The starting design was a 92-residue minibinder set against a bacterial DUF4248 domain-containing protein.

Target sequence: MEMRTYTKSELARLYFPMLDADLAMRKLRRWIKQNPALDEALSLCHVSKNADFYSRKQVSLIVEYFDEP

Starting design: SPEEAFLEILRKNKTPSEEVREQLKPIVREVVKKAVEEAKKTGRTLRAAARIALNWFAALIIKVFGESSPEMTAYVDALDDLISEEIEKYKQ

Predicted structure:
Amino acid sequence: MEMRTYTKSELARLYFPMLDADLAMRKLRRWIKQNPALDEALSLCHVSKNADFYSRKQVSLIVEYFDEP
Amino acid sequence: SPEEAFLEILRKNKTPSEEVREQLKPIVREVVKKAVEEAKKTGRTLRAAARIALNWFAALIIKVFGESSPEMTAYVDALDDLISEEIEKYKQ
């Protein structure tokens, strides 16, 4: 996959293609919370928790922990 | 087959009660074992194996309950929990 900004919906659907967008986003968020080091690293990337996207740096971190989708 | 066993449970049970979760455990164990074997063959992690297993179950849940149903949500959540528990056994 390309390391770029993704909407949270886009990235979640890549990881869980069988789930609708809302459920996929909730699953990805749950998986992140189950990995406190990842959750903390994402919070330090200077992106609002309310943003509808992950930045390129955040996407790189997610892929580091979860592999490419 | 784990596919037929799973579909039979879904057809008889609209919700994943504690009793249903117990019935699901041997199926989850078998599916996770195969997903871990597949992940190892392709140089992928246990997290990838967990995702492979969850997506396998999700595809079957859709066949019985359809997309975006409350049954879909409940079963995906239950299976995510059971898969996570099973994956922990491989981290030793």

Binder helix 3 lay across the target's Y15, F16, M18, W31 and F66, while the loop before it held the target's D67 and E68. On binder helix 4, D77, D80 and D81 formed salt bridges with the target's R26, K27 and R30. All structures and binding effects here were computed from modelled interfaces, not measured. Each mutant was built on and compared with the template, the best design up to that point.

The first mutant combined R51A and S69T. R51, on helix 3, rested against the target's Y15, F16, W31 and P69, while loop residue S69 had no lasting contact. The pair was predicted to weaken binding and was dropped. No reliable bound arrangement emerged; alanine may have left a gap among the target's rings.

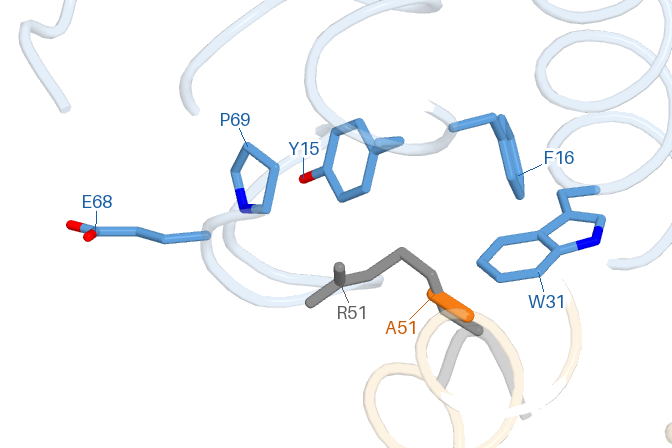
R51A near the target's Y15, F16, W31 and P69, with the old side chain gray, the new one orange and target residues blue. Only one of the repeated predictions is pictured each time, with dashes for its possible hydrogen bonds; only those that persist from model to model count as bonds in the text.

R47M replaced a helix 3 arginine that hydrogen-bonded to the target's N35 and Y65 backbone and leaned on Y65 and F66. This mutant was a far stronger predicted binder and became the template. M47 settled against the target's W31 and F66, and binder S84 gained a hydrogen bond to the target's Q34. A flexible, nonpolar chain probably suited this aromatic patch better than a charged one.

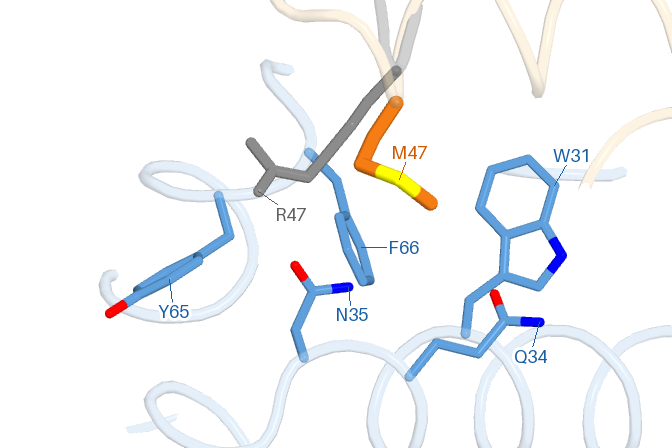
R47M with the target's W31, N35, Y65 and F66.

Next came E67R and M72H. Loop residue E67 had no regular partner, and M72, on helix 4, only grazed the target's M18 and L19. The modelled mutant seemed to bind more strongly, and both mutations entered the template. R67 hydrogen-bonded to the target's P17 backbone and touched M18, while H72 bonded to the M18 backbone and met L19. Either could have helped secure this target loop.

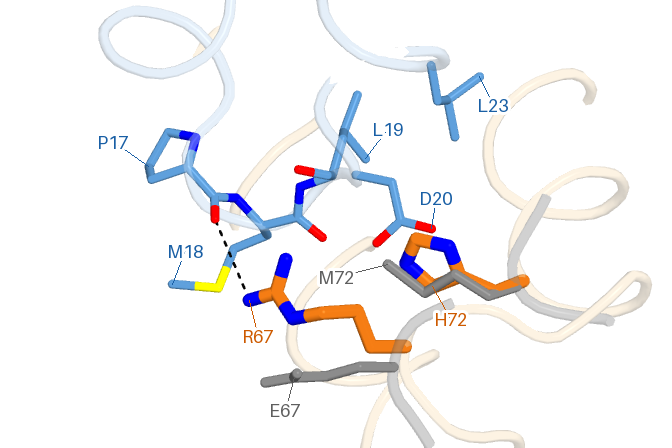
M72H and E67R with the target's P17, M18 and L19.

I62F and H72Y enlarged two residues facing that loop, I62 from helix 3 against M18 and H72 against M18 and L19. They were predicted to weaken binding greatly and were discarded. Y72 kept the backbone bond and also reached the target's L23, but F62 and binder R67 both lost hold of the target. The larger rings may have fitted poorly together.

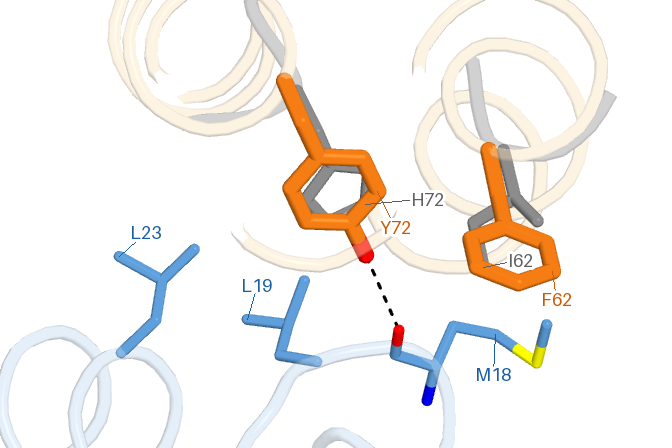
H72Y and I62F with the target's M18, L19 and L23.

I62T changed the same neighbor of the target's M18 on its own. The result was a weaker predicted binder, so isoleucine stayed. Threonine scarcely reached M18, binder H72 lost M18 and L19, and binder R51 lost a bond it had acquired to the target's E68 backbone. The shorter, more polar side chain probably gave the loop too little support.

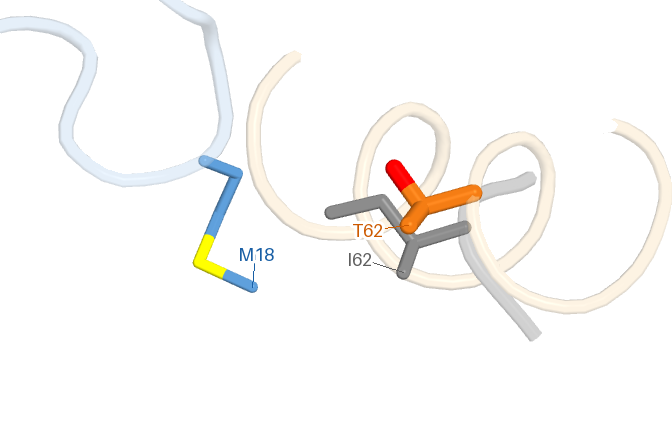
I62T beside the target's M18.

R67L removed the binder arginine that contacted the target's P17 and M18. In the model, it seemed to bind about as strongly as the template, which was retained. Leucine lay against the target's L19 and D20 instead, and binder S68 lost its hydrogen bond to D20. The arginine's contacts therefore appeared replaceable.

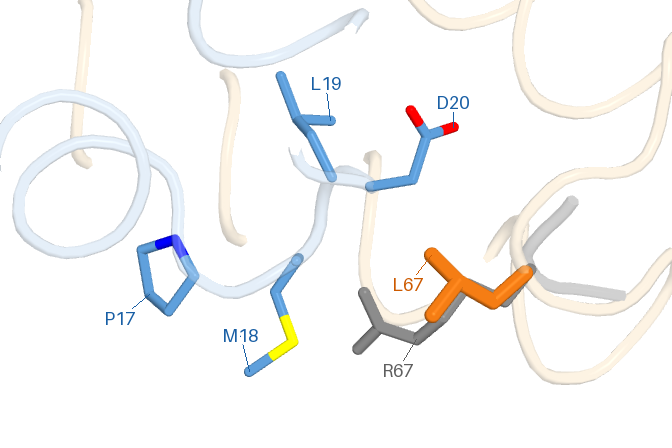
R67L with the target's P17, M18, L19 and D20.

A50I enlarged a helix 3 alanine that sat against the target's W31. It was predicted to weaken binding sharply and was not kept. I50 still touched W31, but binder D80 lost its hydrogen bond to that ring, and binder A48 parted from the target's D67. The extra bulk likely disturbed a close fit.

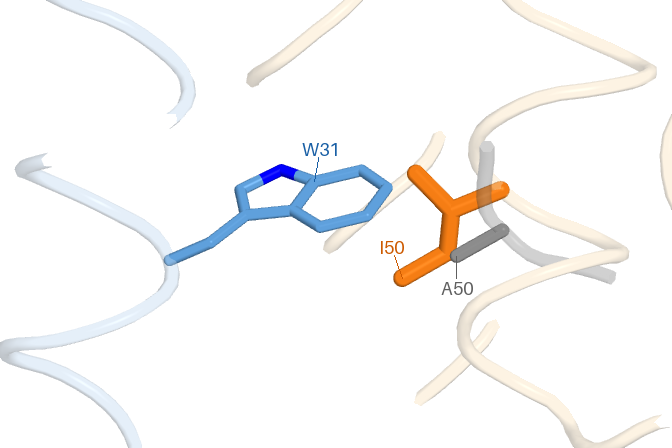
A50I beside the target's W31.

T45S and S68K altered two binder loops. T45 touched the target's D67 and hydrogen-bonded to it through backbone and side chain, while S68 bonded to the target's D20. The mutant was about equally effective in the predictions, and the template stood. S45 preserved the hydrogen bonds with less packing, suggesting that the hydroxyl mattered more than the methyl. K68 rested against D20 without a salt bridge.

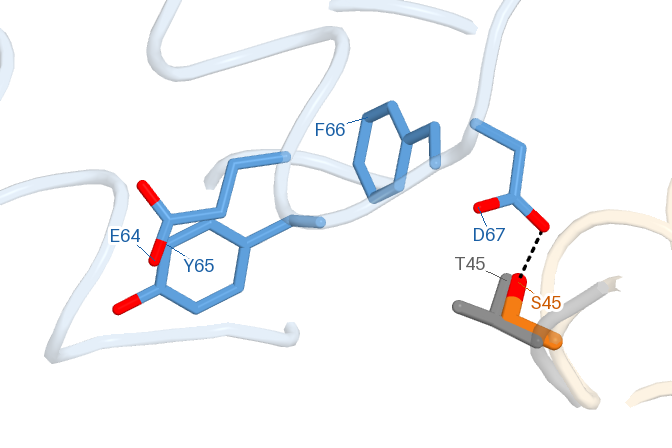
T45S with the target's F66 and D67.

R51F was paired with D80N. R51 lay among the target's rings and bonded to its E68 backbone; D80 formed salt bridges with the target's K27 and R30 and a hydrogen bond to W31. The modelled mutant seemed to bind much less strongly and was set aside. F51 kept aromatic contacts but lost E68 and P69, and N80 kept its neighbors without the salt bridges. Either loss of charge could have been costly.

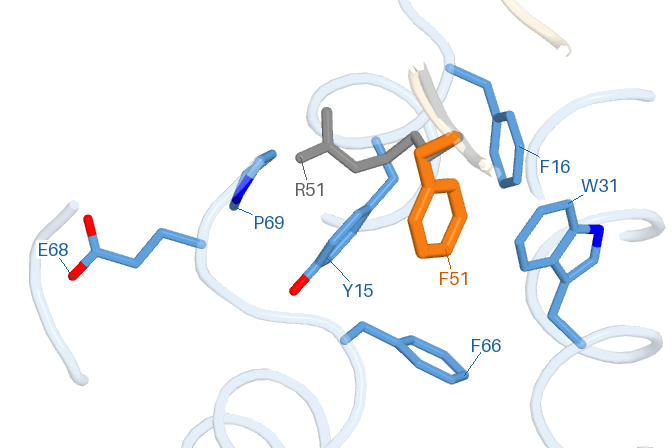
R51F with the target's Y15, F16, W31, E68 and P69.

M47G and D77S shortened the methionine touching the target's W31 and F66 and the aspartate paired with its R26 and K27. Together they were predicted to weaken binding severely, and neither was kept. The model could not place the binder with confidence. Lost packing, lost charge and glycine's tendency to loosen helices were all plausible causes.

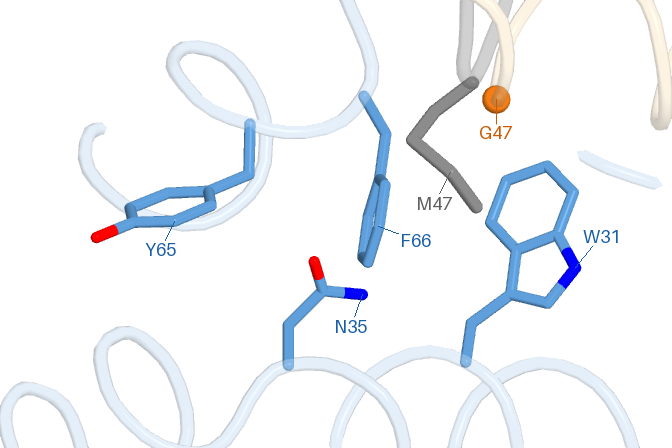
M47G with the target's W31 and F66.

M47L revisited the contact with W31 and F66, alongside D81Y, which replaced a salt-bridge partner of the target's R30. This was a weaker predicted binder, leaving the template unchanged. L47 touched only F66, and Y81 found no consistent partner, although binder S84 gained a hydrogen bond to R30. Leucine's shorter reach or the missing charge may have been responsible.

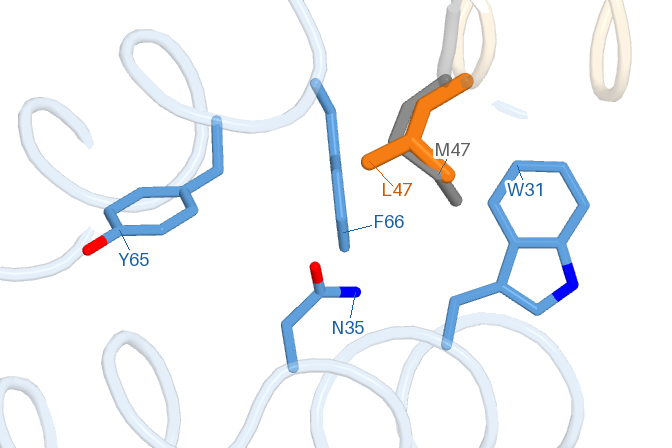
M47L with the target's W31 and F66.

L54S and D80E changed the helix 3 leucine against the target's F16 and the aspartate serving its K27, R30 and W31. Computed binding seemed much weaker, and both were dropped. S54 traded F16 for a hydrogen bond to K27, E80 lost the R30 salt bridge, and binder H72 lost its bond to the target's M18. The new polar contact probably could not make up for these losses.

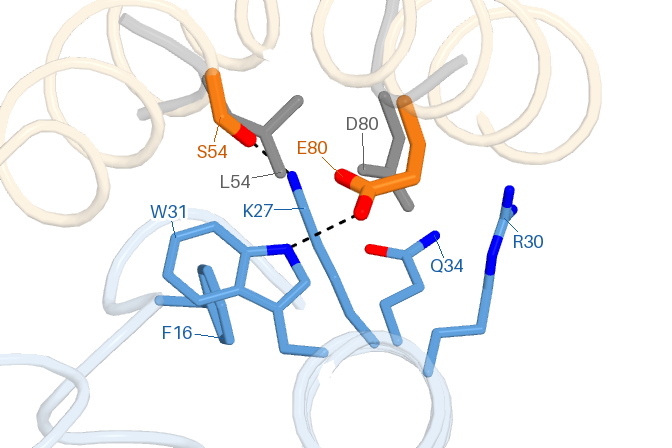
D80E and L54S with the target's F16, K27, R30 and W31.

D80E was also combined with R51H, at the arginine spanning the target's Y15, F16, W31, E68 and P69. The pair was predicted to weaken binding greatly and was not adopted. E80 kept the aspartate's partners this time, but H51 lost F16 and bonded to the target's F66 backbone instead of E68. Binder H72 again lost its M18 bond. Histidine may have been too short, though a cost from glutamate could not be excluded.

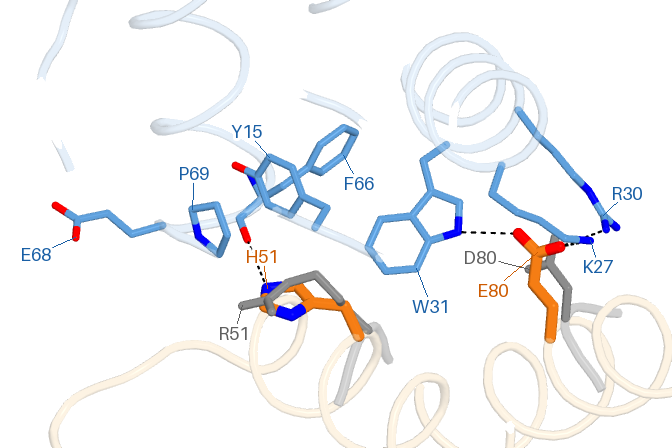
R51H and D80E with the target's Y15, K27, R30, W31 and F66.

A48V and A50F enlarged helix 3 alanines facing the target's D67 and W31, respectively. The mutant was a far weaker predicted binder and was discarded. Both residues kept their partners, but binder T45 lost its backbone bond and packing with D67. As with A50I, crowding was a likely explanation.

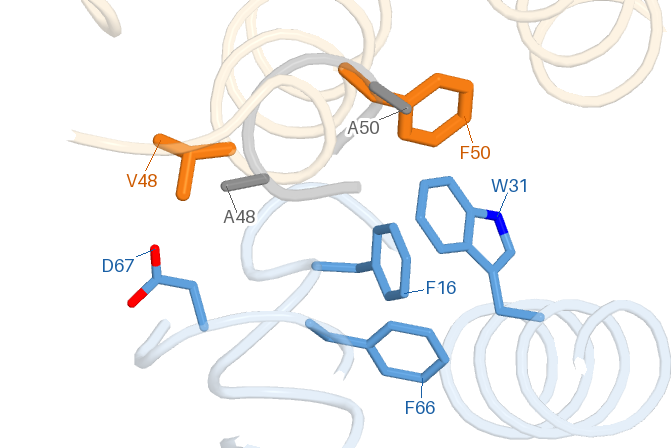
A50F and A48V with the target's W31 and D67.

R51L and N55V replaced the arginine among the target's rings and a helix 3 asparagine that bonded to the target's Y15 backbone and touched P17. In the model, binding seemed far weaker, so the template stayed. No dependable docking was found. Neither new side chain could hydrogen-bond to the target's backbone, which may have left the helix poorly anchored.

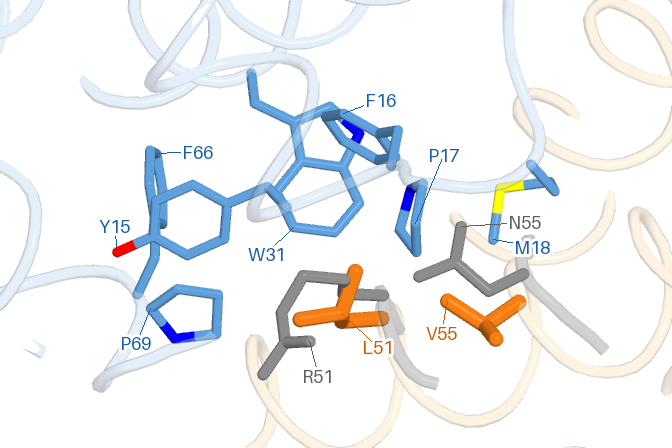
R51L and N55V with the target's Y15, F16, P17 and W31.

A35E changed a helix 2 residue with no persistent target contact, and S68G removed the serine bonded to the target's D20. The pair was predicted to strengthen binding and became the template. E35 remained uninvolved, G68 only brushed D20, and binder R67 let go of the target's P17 and M18. The contacts did not explain the gain.

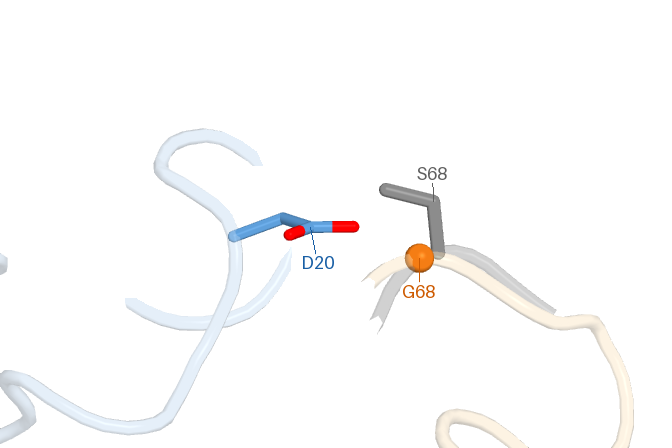
S68G beside the target's D20.

This template was the best design overall, carrying A35E, R47M, E67R, S68G and M72H. It had a confidently modelled interface and was predicted to bind far more strongly than the starting design.

Final design: SPEEAFLEILRKNKTPSEEVREQLKPIVREVVKKEVEEAKKTGRTLMAAARIALNWFAALIIKVFGRGSPEHTAYVDALDDLISEEIEKYKQ

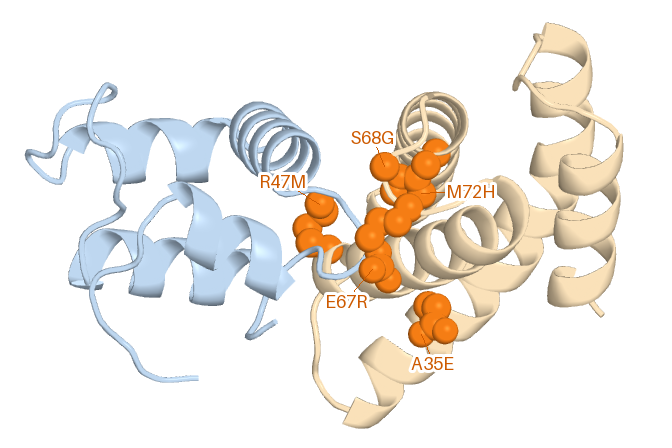
The whole final complex, with the target pale blue, the binder pale orange and side chains that differ from the start as orange spheres.

The predictions favored a close fit of binder helix 3 against the target's aromatic patch: flexible, nonpolar methionine at 47 for W31 and F66, and small alanine at 50 beside W31. The best design also retained R51, with its long reach and backbone hydrogen bond, L54 against the target's F16 and N55 bonded to its Y15, although these were only changed in double mutants.

Around that center, the favored binder had isoleucine at 62 and histidine at 72 against the target's M18 loop, a hydroxyl at 45 for the target's D67, and aspartates at 77, 80 and 81 facing its R26, K27 and R30. Binder positions 67 and 68 were more forgiving. The predictions argued against bulk at 50, a small polar residue at 62, and combinations that replaced R51 or stripped acidic charge from helix 4.